# Designing an antibody Fv against a bacterial WYL domain-containing protein

Target, a bacterial WYL domain-containing protein: MANHYEIFISAIHGMKQVKITFDSKEKGIIERICIPFDFGQSRRYKDGLDRFHFYDLDSPDGKHNLSILPEQLHGLEIIEIPFEPKDYVNWTPNWIVVRDWGLYS

Starting Fv, with heavy (HC) and light (LC) chains each numbered sequentially: VH: QVQLVQSGAEVKKPGASVKVSCKAFGYNFTDHNMHWVRQAPGQGLEWVGWIKPDNGNARYAQKFQGRVTMTRDTSISTAYMELSRLRSDDTAVYYCARDKGVFRKKSFDYWGQGTMVTVSS VL: DIQMTQSPSSVSASVGDRVTIACQASQSVIPVLNWYQQRPGKAPQLLIYKASSLASGVPSRFSGSGSGTDFTLTINSLQPEDFATYYCQQQLLVPLTFGGGTKLEIK

Predicted complex (target, then binder):
Amino acid sequence: MANHYEIFISAIHGMKQVKITFDSKEKGIIERICIPFDFGQSRRYKDGLDRFHFYDLDSPDGKHNLSILPEQLHGLEIIEIPFEPKDYVNWTPNWIVVRDWGLYS
Amino acid sequence: QVQLVQSGAEVKKPGASVKVSCKAFGYNFTDHNMHWVRQAPGQGLEWVGWIKPDNGNARYAQKFQGRVTMTRDTSISTAYMELSRLRSDDTAVYYCARDKGVFRKKSFDYWGQGTMVTVSS
Amino acid sequence: DIQMTQSPSSVSASVGDRVTIACQASQSVIPVLNWYQQRPGKAPQLLIYKASSLASGVPSRFSGSGSGTDFTLTINSLQPEDFATYYCQQQLLVPLTFGGGTKLEIK
Repeated sequence: MANHYEIFISAIHGMKQVKITFDSKEKGIIERICIPFDFGQSRRYKDGLDRFHFYDLDSPDGKHNLSILPEQLHGLEIIEIPFEPKDYVNWTPNWIVVRDWGLYS
Repeated sequence: QVQLVQSGAEVKKPGASVKVSCKAFGYNFTDHNMHWVRQAPGQGLEWVGWIKPDNGNARYAQKFQGRVTMTRDTSISTAYMELSRLRSDDTAVYYCARDKGVFRKKSFDYWGQGTMVTVSS
Repeated sequence: DIQMTQSPSSVSASVGDRVTIACQASQSVIPVLNWYQQRPGKAPQLLIYKASSLASGVPSRFSGSGSGTDFTLTINSLQPEDFATYYCQQQLLVPLTFGGGTKLEIK
């Protein structure tokens, strides 16, 4: 849990893709290749709980936003494949995790 | 070499606004975020927010959201902080501080001399 | 928000003493943690960044350590000019937050 948090933040700062393994309520344990976005409370869920937020590159239905409670996350691994924030961020972000993503910081 | 020079002390009444300036010397102004930090008399340091001088985007601590505006003029390498609807507990020294800019080495490596803002009836 | 808790709030020590100041974060800040010195009537000055890296011009009697949530600033062989207030700061998550400060009095 603390280890996942630190790995996740490291991936944000390094602009690296991640492979996650998590307990999907619909599908059981699954894997996804993702872009790490942020860690904090979700605007979607009103429970006040912190979540890991990703862009899901493997999304089968085209819904790329993926928000996962820490207890749902079973594995997180940095893939040494970079990403460019401009390809995934099409809004003016208001991140909780401090980062240097140039125009998309 | 690097120097941040702030505008002079201000005395204001409750309900007024104050605008503090911070002129940067000795570095490329748009390469570093500028932060504002305040310190009430005898108290600790409190982060107010930052501005990115290259595009003007600013981020504020929640307690100041709606009362603070941070701006800059890149032609004169100057950052500004304006605080409105002043009240007595806004009495503080206001500092500008440069962010070193490199992640995991981010730190406030140069500070302005401070601007005392006194809010009294 | 990450709450930063410093201890002690004040300390009195003699020239030549070793002083240790603690800073605890309410959650991991990795080592994105800074220490500042503020002498009376002056702006703060950067002492240590990234938990343990000395800023330019800072004497080697200052050192920082720690990771995660628990950090320390150590002053070896305290000098009269070290009379100041010391602040830790995290710069990992918005809002950026400081510890409450530790006032060092030299006796």

Every structure and binding outcome described here is a computational prediction, not a measurement.

## Step 1: HC p.Arg59Ile / LC p.Leu92Gly

HC Arg59 hydrogen-bonds to target Asn94 and Trp95. LC Leu92 contacts target Ile9 and shares a backbone hydrogen bond with Val98. What do smaller residues do?

Result: The variant scores far below the start, which remains the working design. No reliable pose emerges; lost hydrogen bonds and glycine's flexibility may both contribute.

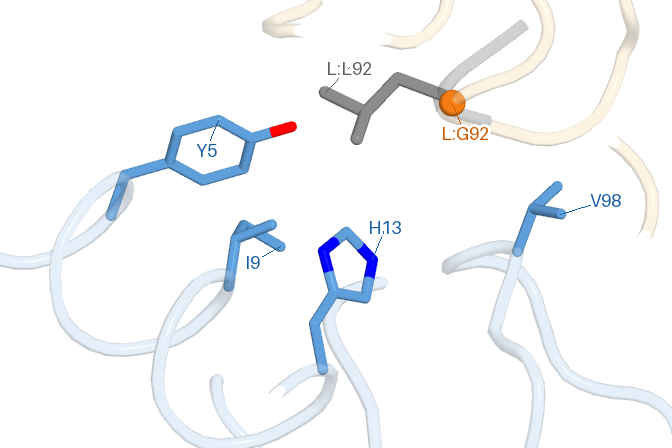
LC p.Leu92Gly (old side chain gray, new residue orange) with target Tyr5, Ile9, His13 and Val98 (blue). Throughout, dashed lines are the polar contacts of just the one model drawn; some don't hold up in repeat predictions, and the text doesn't count them.

## Step 2: HC p.Asn57Ser / LC p.Leu92Tyr / LC p.Leu93His

HC Asn57 grazes target Thr92, while the leucines contact target Ile9 and Ile96 through Val98. How do serine and two rings fare?

Result: This is a much poorer predicted binder and is dropped. Its placement is uncertain, but polar rings may fit this hydrophobic patch badly.

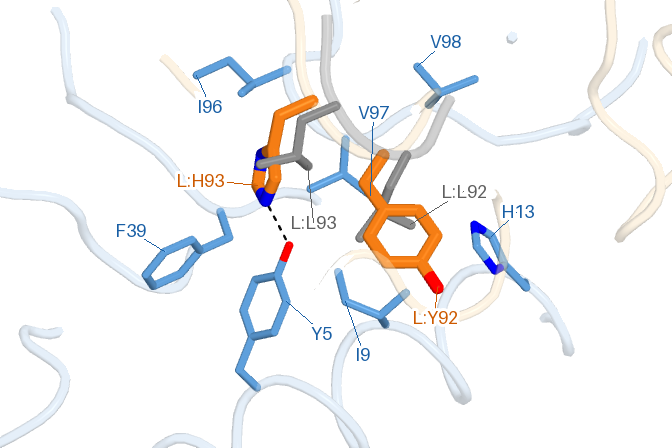
LC p.Leu92Tyr / LC p.Leu93His near target Ile9, Ile96, Val97 and Val98.

## Step 3: HC p.Asp99Leu / LC p.Ile30Phe

HC Asp99 has no stable target contact, and LC Ile30 rests against target Glu6 and Ile9. What follows from removing a charge and adding a ring?

Result: Binding is expected to be far weaker, so neither mutation stays. With no dependable pose, crowding by phenylalanine or a disturbed CDR-H3 loop are only guesses.

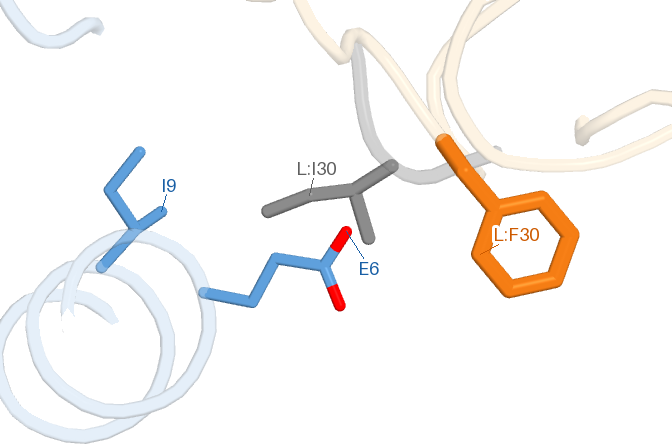
LC p.Ile30Phe overlaid on the earlier design's pose, beside target Glu6 and Ile9.

## Step 4: HC p.Phe103Ile / LC p.Leu93Tyr / LC p.Val94Leu

HC Phe103 meets target His13, LC Leu93 covers target Ile96 and Val97, and LC Val94 pairs backbones with target Ile96. Does reshaping these side chains matter?

Result: The modelled interface deteriorates sharply, and the start is retained. The Fv cannot be placed confidently, leaving the cause unresolved.

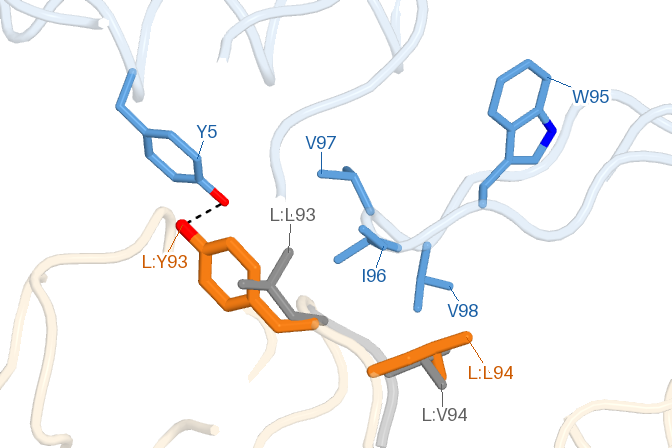
LC p.Leu93Tyr / LC p.Val94Leu with target Tyr5 and Trp95 through Val98.

## Step 5: HC p.Arg104Lys / LC p.Leu92Val

HC Arg104 brushes target Ser10, and LC Leu92 contacts target Ile9 and Val98. What do two conservative replacements do?

Result: The variant is a better predicted binder and becomes the working design. LC Val92 keeps the backbone bond to target Val98 but leaves Ile9. HC Lys104 has no stable contact, and LC Ile30 loses its packing. These losses do not explain the gain.

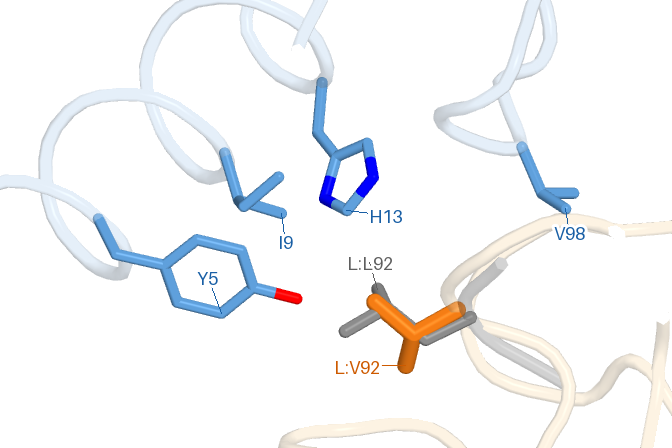
LC p.Leu92Val with target Tyr5, Ile9, His13 and Val98.

## Step 6: HC p.Asp109Asn / LC p.Pro31Asp

HC Asp109 makes no lasting target contact, and LC Pro31 just reaches target His13. What happens when HC loses a negative charge and LC gains one?

Result: The modelled interface improves, and both mutations carry forward. Neither new residue steadily touches the target, but LC Ile30 regains target Glu6 and Ile9. Replacing proline may let CDR-L1 settle against the helix.

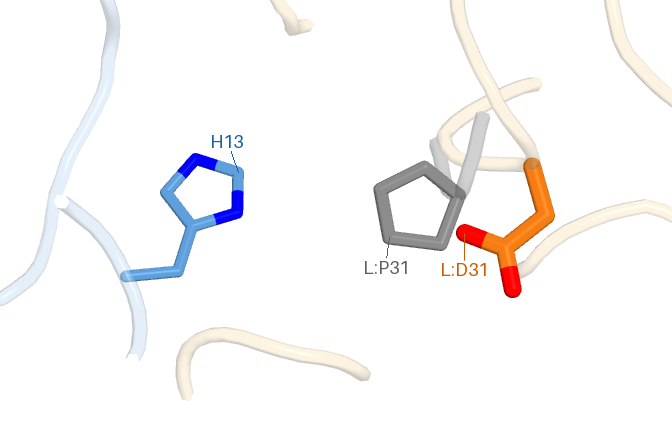
LC p.Pro31Asp beside target His13.

## Step 7: HC p.Arg59Gly / LC p.Ile30Val

HC Arg59 hydrogen-bonds to target Asn94 and Trp95, while LC Ile30 lies against target Glu6 and Ile9. What does trimming both do?

Result: The variant scores below the working design and is set aside. HC Gly59 only skims target Asn94, as LC Val30 does target Glu6 and Ile9. Reduced reach at either site could be responsible.

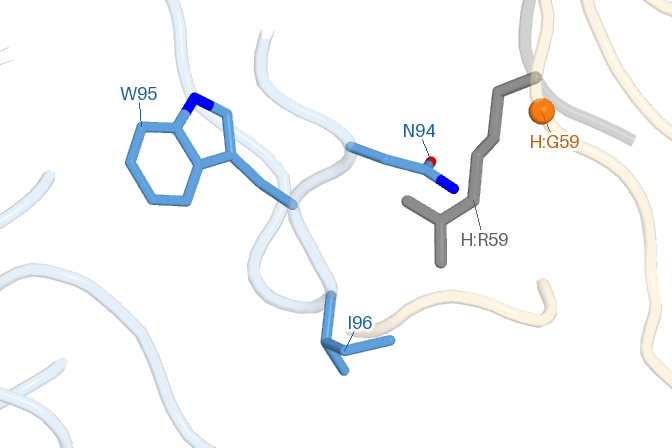
HC p.Arg59Gly with target Asn94, Trp95 and Ile96.

## Step 8: HC p.Gly101Glu / LC p.Leu93Trp / LC p.Leu96Val

HC Gly101 and LC Leu96 lightly touch target Asp100 and Val98, respectively. LC Leu93 covers target Ile96 and Val97. How does this redistribution of bulk fare?

Result: It yields a far poorer predicted binder, which is discarded. LC Trp93 reaches target Ile9, Phe39 and Val97 but leaves Ile96. LC Val96 makes no steady contact, and LC Ser28 loses target Tyr5. Tryptophan may displace the light chain, and HC Glu101 may repel nearby target Asp100.

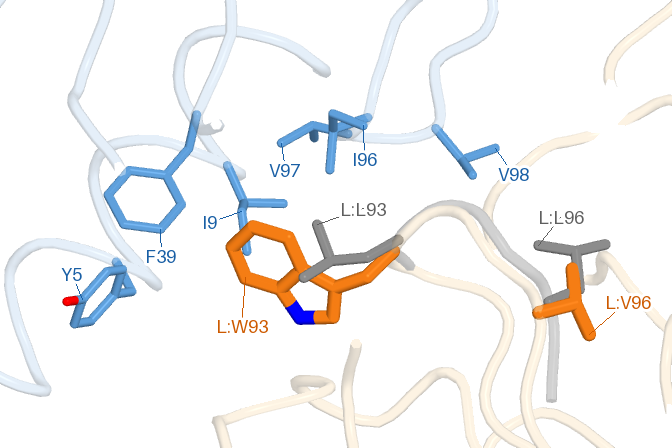
LC p.Leu93Trp / LC p.Leu96Val with target Tyr5, Ile9, Phe39 and Ile96 through Val98.

## Step 9: HC p.Arg59Tyr / LC p.Ser28Asn

HC Arg59 bonds to target Asn94 and Trp95. LC Ser28 both touches and hydrogen-bonds to target Tyr5 and Glu6. Can other polar residues substitute?

Result: A much weaker binder is expected, so the working design stands. HC Tyr59 touches target Asn94 without hydrogen bonds, while LC Asn28 keeps its bonds but loses packing against target Glu6. These losses may outweigh new packing between HC Asp54 and target Leu103.

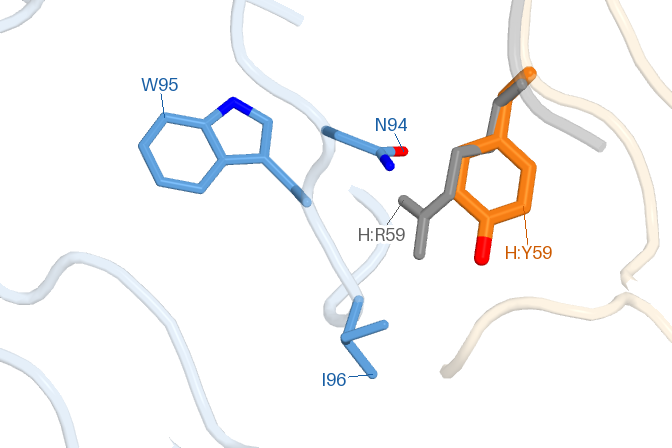
HC p.Arg59Tyr with target Asn94, Trp95 and Ile96.

## Step 10: HC p.Asn57Asp / HC p.Phe103Leu / LC p.Ser28Met

HC Asn57 now rests on target Thr92, HC Phe103 grazes target His13 and Asp100, and LC Ser28 bonds to target Tyr5 and Glu6. What do an acid and two aliphatic residues bring?

Result: The variant scores far below the working design and is dropped. HC Asp57 retains target Thr92 and HC Leu103 presses against target His13. LC Met28 loses the hydrogen bond to target Glu6, a plausible cost of removing the hydroxyl.

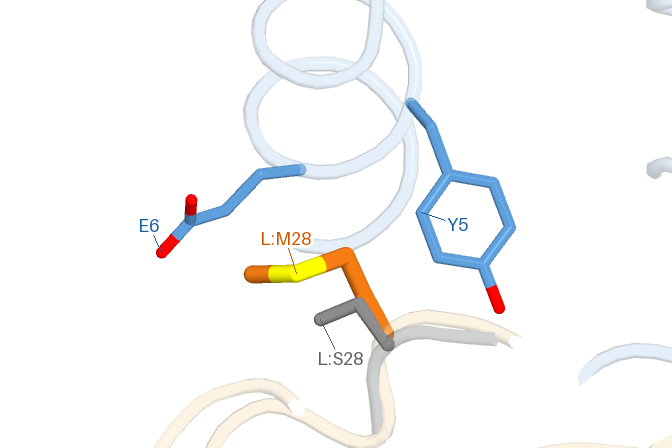
LC p.Ser28Met beside target Tyr5 and Glu6.

## Step 11: HC p.Asp54Asn / LC p.Ser28Arg / LC p.Val94Ile

HC Asp54 brushes target Leu103, LC Ser28 holds target Tyr5 and Glu6, and LC Val94 pairs with target Ile96. What happens with a positive charge beside that glutamate?

Result: The modelled interface deteriorates greatly, and nothing carries forward. LC Arg28 forms a salt bridge with target Glu6 but loses Tyr5. HC Asn54 changes little, and LC Ile94 adds target Val98. The new contacts apparently fail to repay the loss.

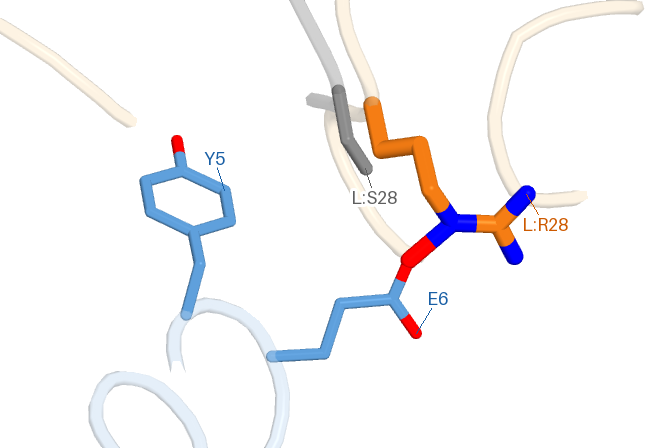
LC p.Ser28Arg beside target Tyr5 and Glu6.

## Step 12: HC p.Arg59Val / LC p.Ile30Met / LC p.Val94Leu

HC Arg59 engages target Asn94 and Trp95, LC Ile30 target Glu6 and Ile9, and LC Val94 target Ile96. How do three hydrophobic replacements compare?

Result: Predicted binding is essentially unchanged, and the working design stays. HC Val59 loses the hydrogen bonds, LC Met30 preserves the packing, and LC Leu94 adds target Val98. Light-chain packing may compensate, so the arginine appears replaceable in some settings.

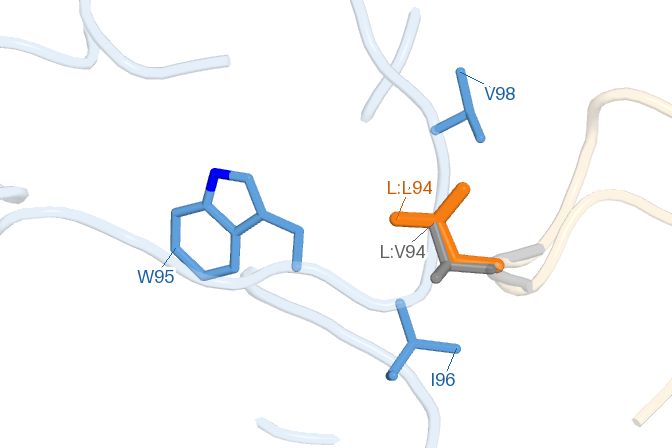
LC p.Val94Leu with target Trp95, Ile96 and Val98.

## Step 13: HC p.Asp54Tyr / HC p.Phe108Leu / LC p.Ile30Leu

HC Asp54 skims target Leu103, HC Phe108 has no stable target contact, and LC Ile30 meets target Glu6 and Ile9. What do tyrosine and two leucines change?

Result: This variant is expected to be a stronger binder and becomes the working design. HC Tyr54 lies against target Leu103 and hydrogen-bonds to its backbone. LC Leu30 keeps the same partners, and HC Leu108 gains none. Tyrosine's ring and hydrogen bond plausibly help, though its effect is not isolated.

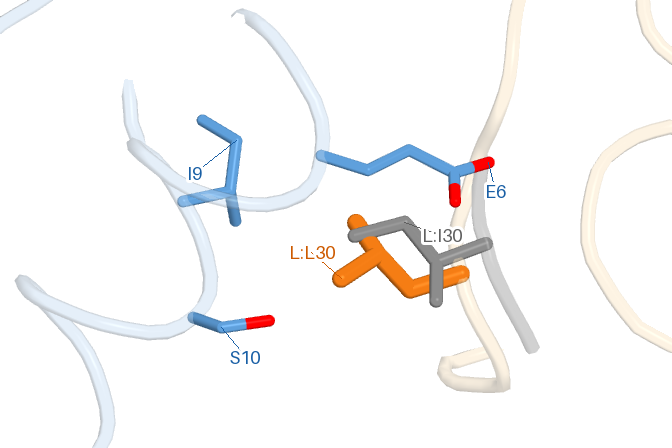
LC p.Ile30Leu with target Glu6, Ile9 and Ser10.

## Step 14: HC p.Tyr54Val / LC p.Ser28Phe

HC Tyr54 bonds to target Leu103, and LC Ser28 to target Tyr5 and Glu6. What if both become nonpolar?

Result: The pair gives a much poorer predicted binder and is rejected. HC Val54 loses contact, and LC Phe28 touches target Tyr5, Glu6 and Ile9 without hydrogen bonds. HC Arg59 and LC Leu30 also lose contacts, while new HC bonds reach target Pro93, Asn94 and Asp100, suggesting a shifted, less favorable fit.

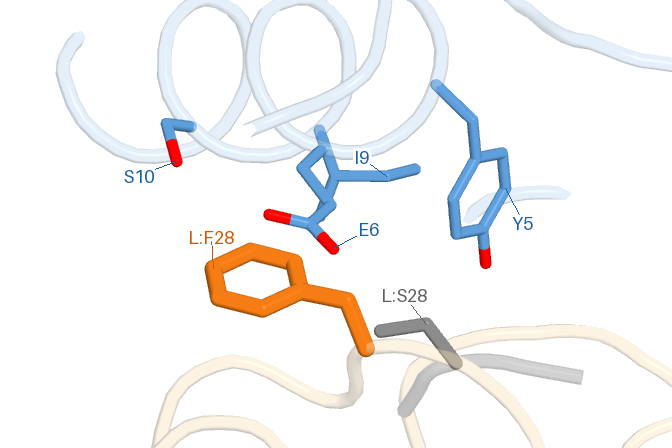
LC p.Ser28Phe with target Tyr5, Glu6, Ile9 and Ser10.

## Step 15: LC p.Ser28Tyr / LC p.Leu30Tyr

LC Ser28 and LC Leu30 together cover target Tyr5, Glu6 and Ile9. How do two tyrosines suit this helix?

Result: They score far below the working design and are not kept. LC Tyr30 adds bonds to the backbone of target Glu6 and Ser10, but LC Tyr28 retains only packing against target Glu6. HC Tyr54 loses its packing as CDR-H3 gains some, so the rings may tilt the Fv.

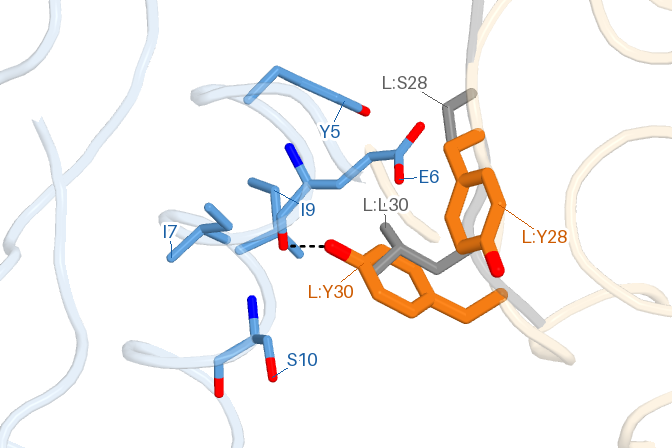
LC p.Ser28Tyr / LC p.Leu30Tyr with target Tyr5, Glu6, Ile9 and Ser10.

## The final design

The best design comes from step 13 and is a far better predicted binder than the start, with a confidently modelled interface. It carries HC p.Asp54Tyr / p.Arg104Lys / p.Phe108Leu / p.Asp109Asn and LC p.Ile30Leu / p.Pro31Asp / p.Leu92Val.

Final sequence: VH: QVQLVQSGAEVKKPGASVKVSCKAFGYNFTDHNMHWVRQAPGQGLEWVGWIKPYNGNARYAQKFQGRVTMTRDTSISTAYMELSRLRSDDTAVYYCARDKGVFKKKSLNYWGQGTMVTVSS VL: DIQMTQSPSSVSASVGDRVTIACQASQSVLDVLNWYQQRPGKAPQLLIYKASSLASGVPSRFSGSGSGTDFTLTINSLQPEDFATYYCQQQVLVPLTFGGGTKLEIK

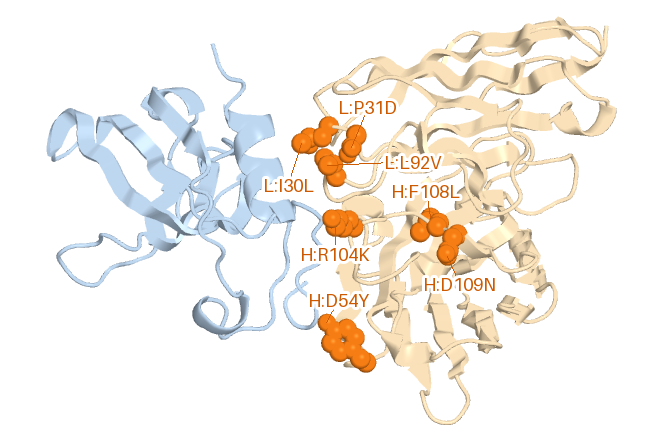
The final complex, with the target pale blue, the binder pale orange and side chains differing from the start as orange spheres.

## What this target wants

At the target's Tyr5 to Ile9 helix, the predictions favor small, hydrogen-bonding serine at LC 28 and an aliphatic residue larger than valine at LC 30. Along target Ile96 to Val98, they favor backbone pairing through LC Val92 and Val94, with leucine between them.

On the heavy chain, they favor HC Trp50 against target Val98, HC Tyr54 against target Leu103, and a salt bridge from HC Lys106 to target Asp100. Long hydrogen-bond donors complete the interface: HC Lys52 to target Ser105, and the sometimes replaceable HC Arg59 to target Asn94 and Trp95.

The predictions disfavor enlarging LC 28, glycine at LC 92, and aromatic rings at LC 30, 92 or 93, even where contacts are added. Because every step combines mutations, each of these preferences is an inference.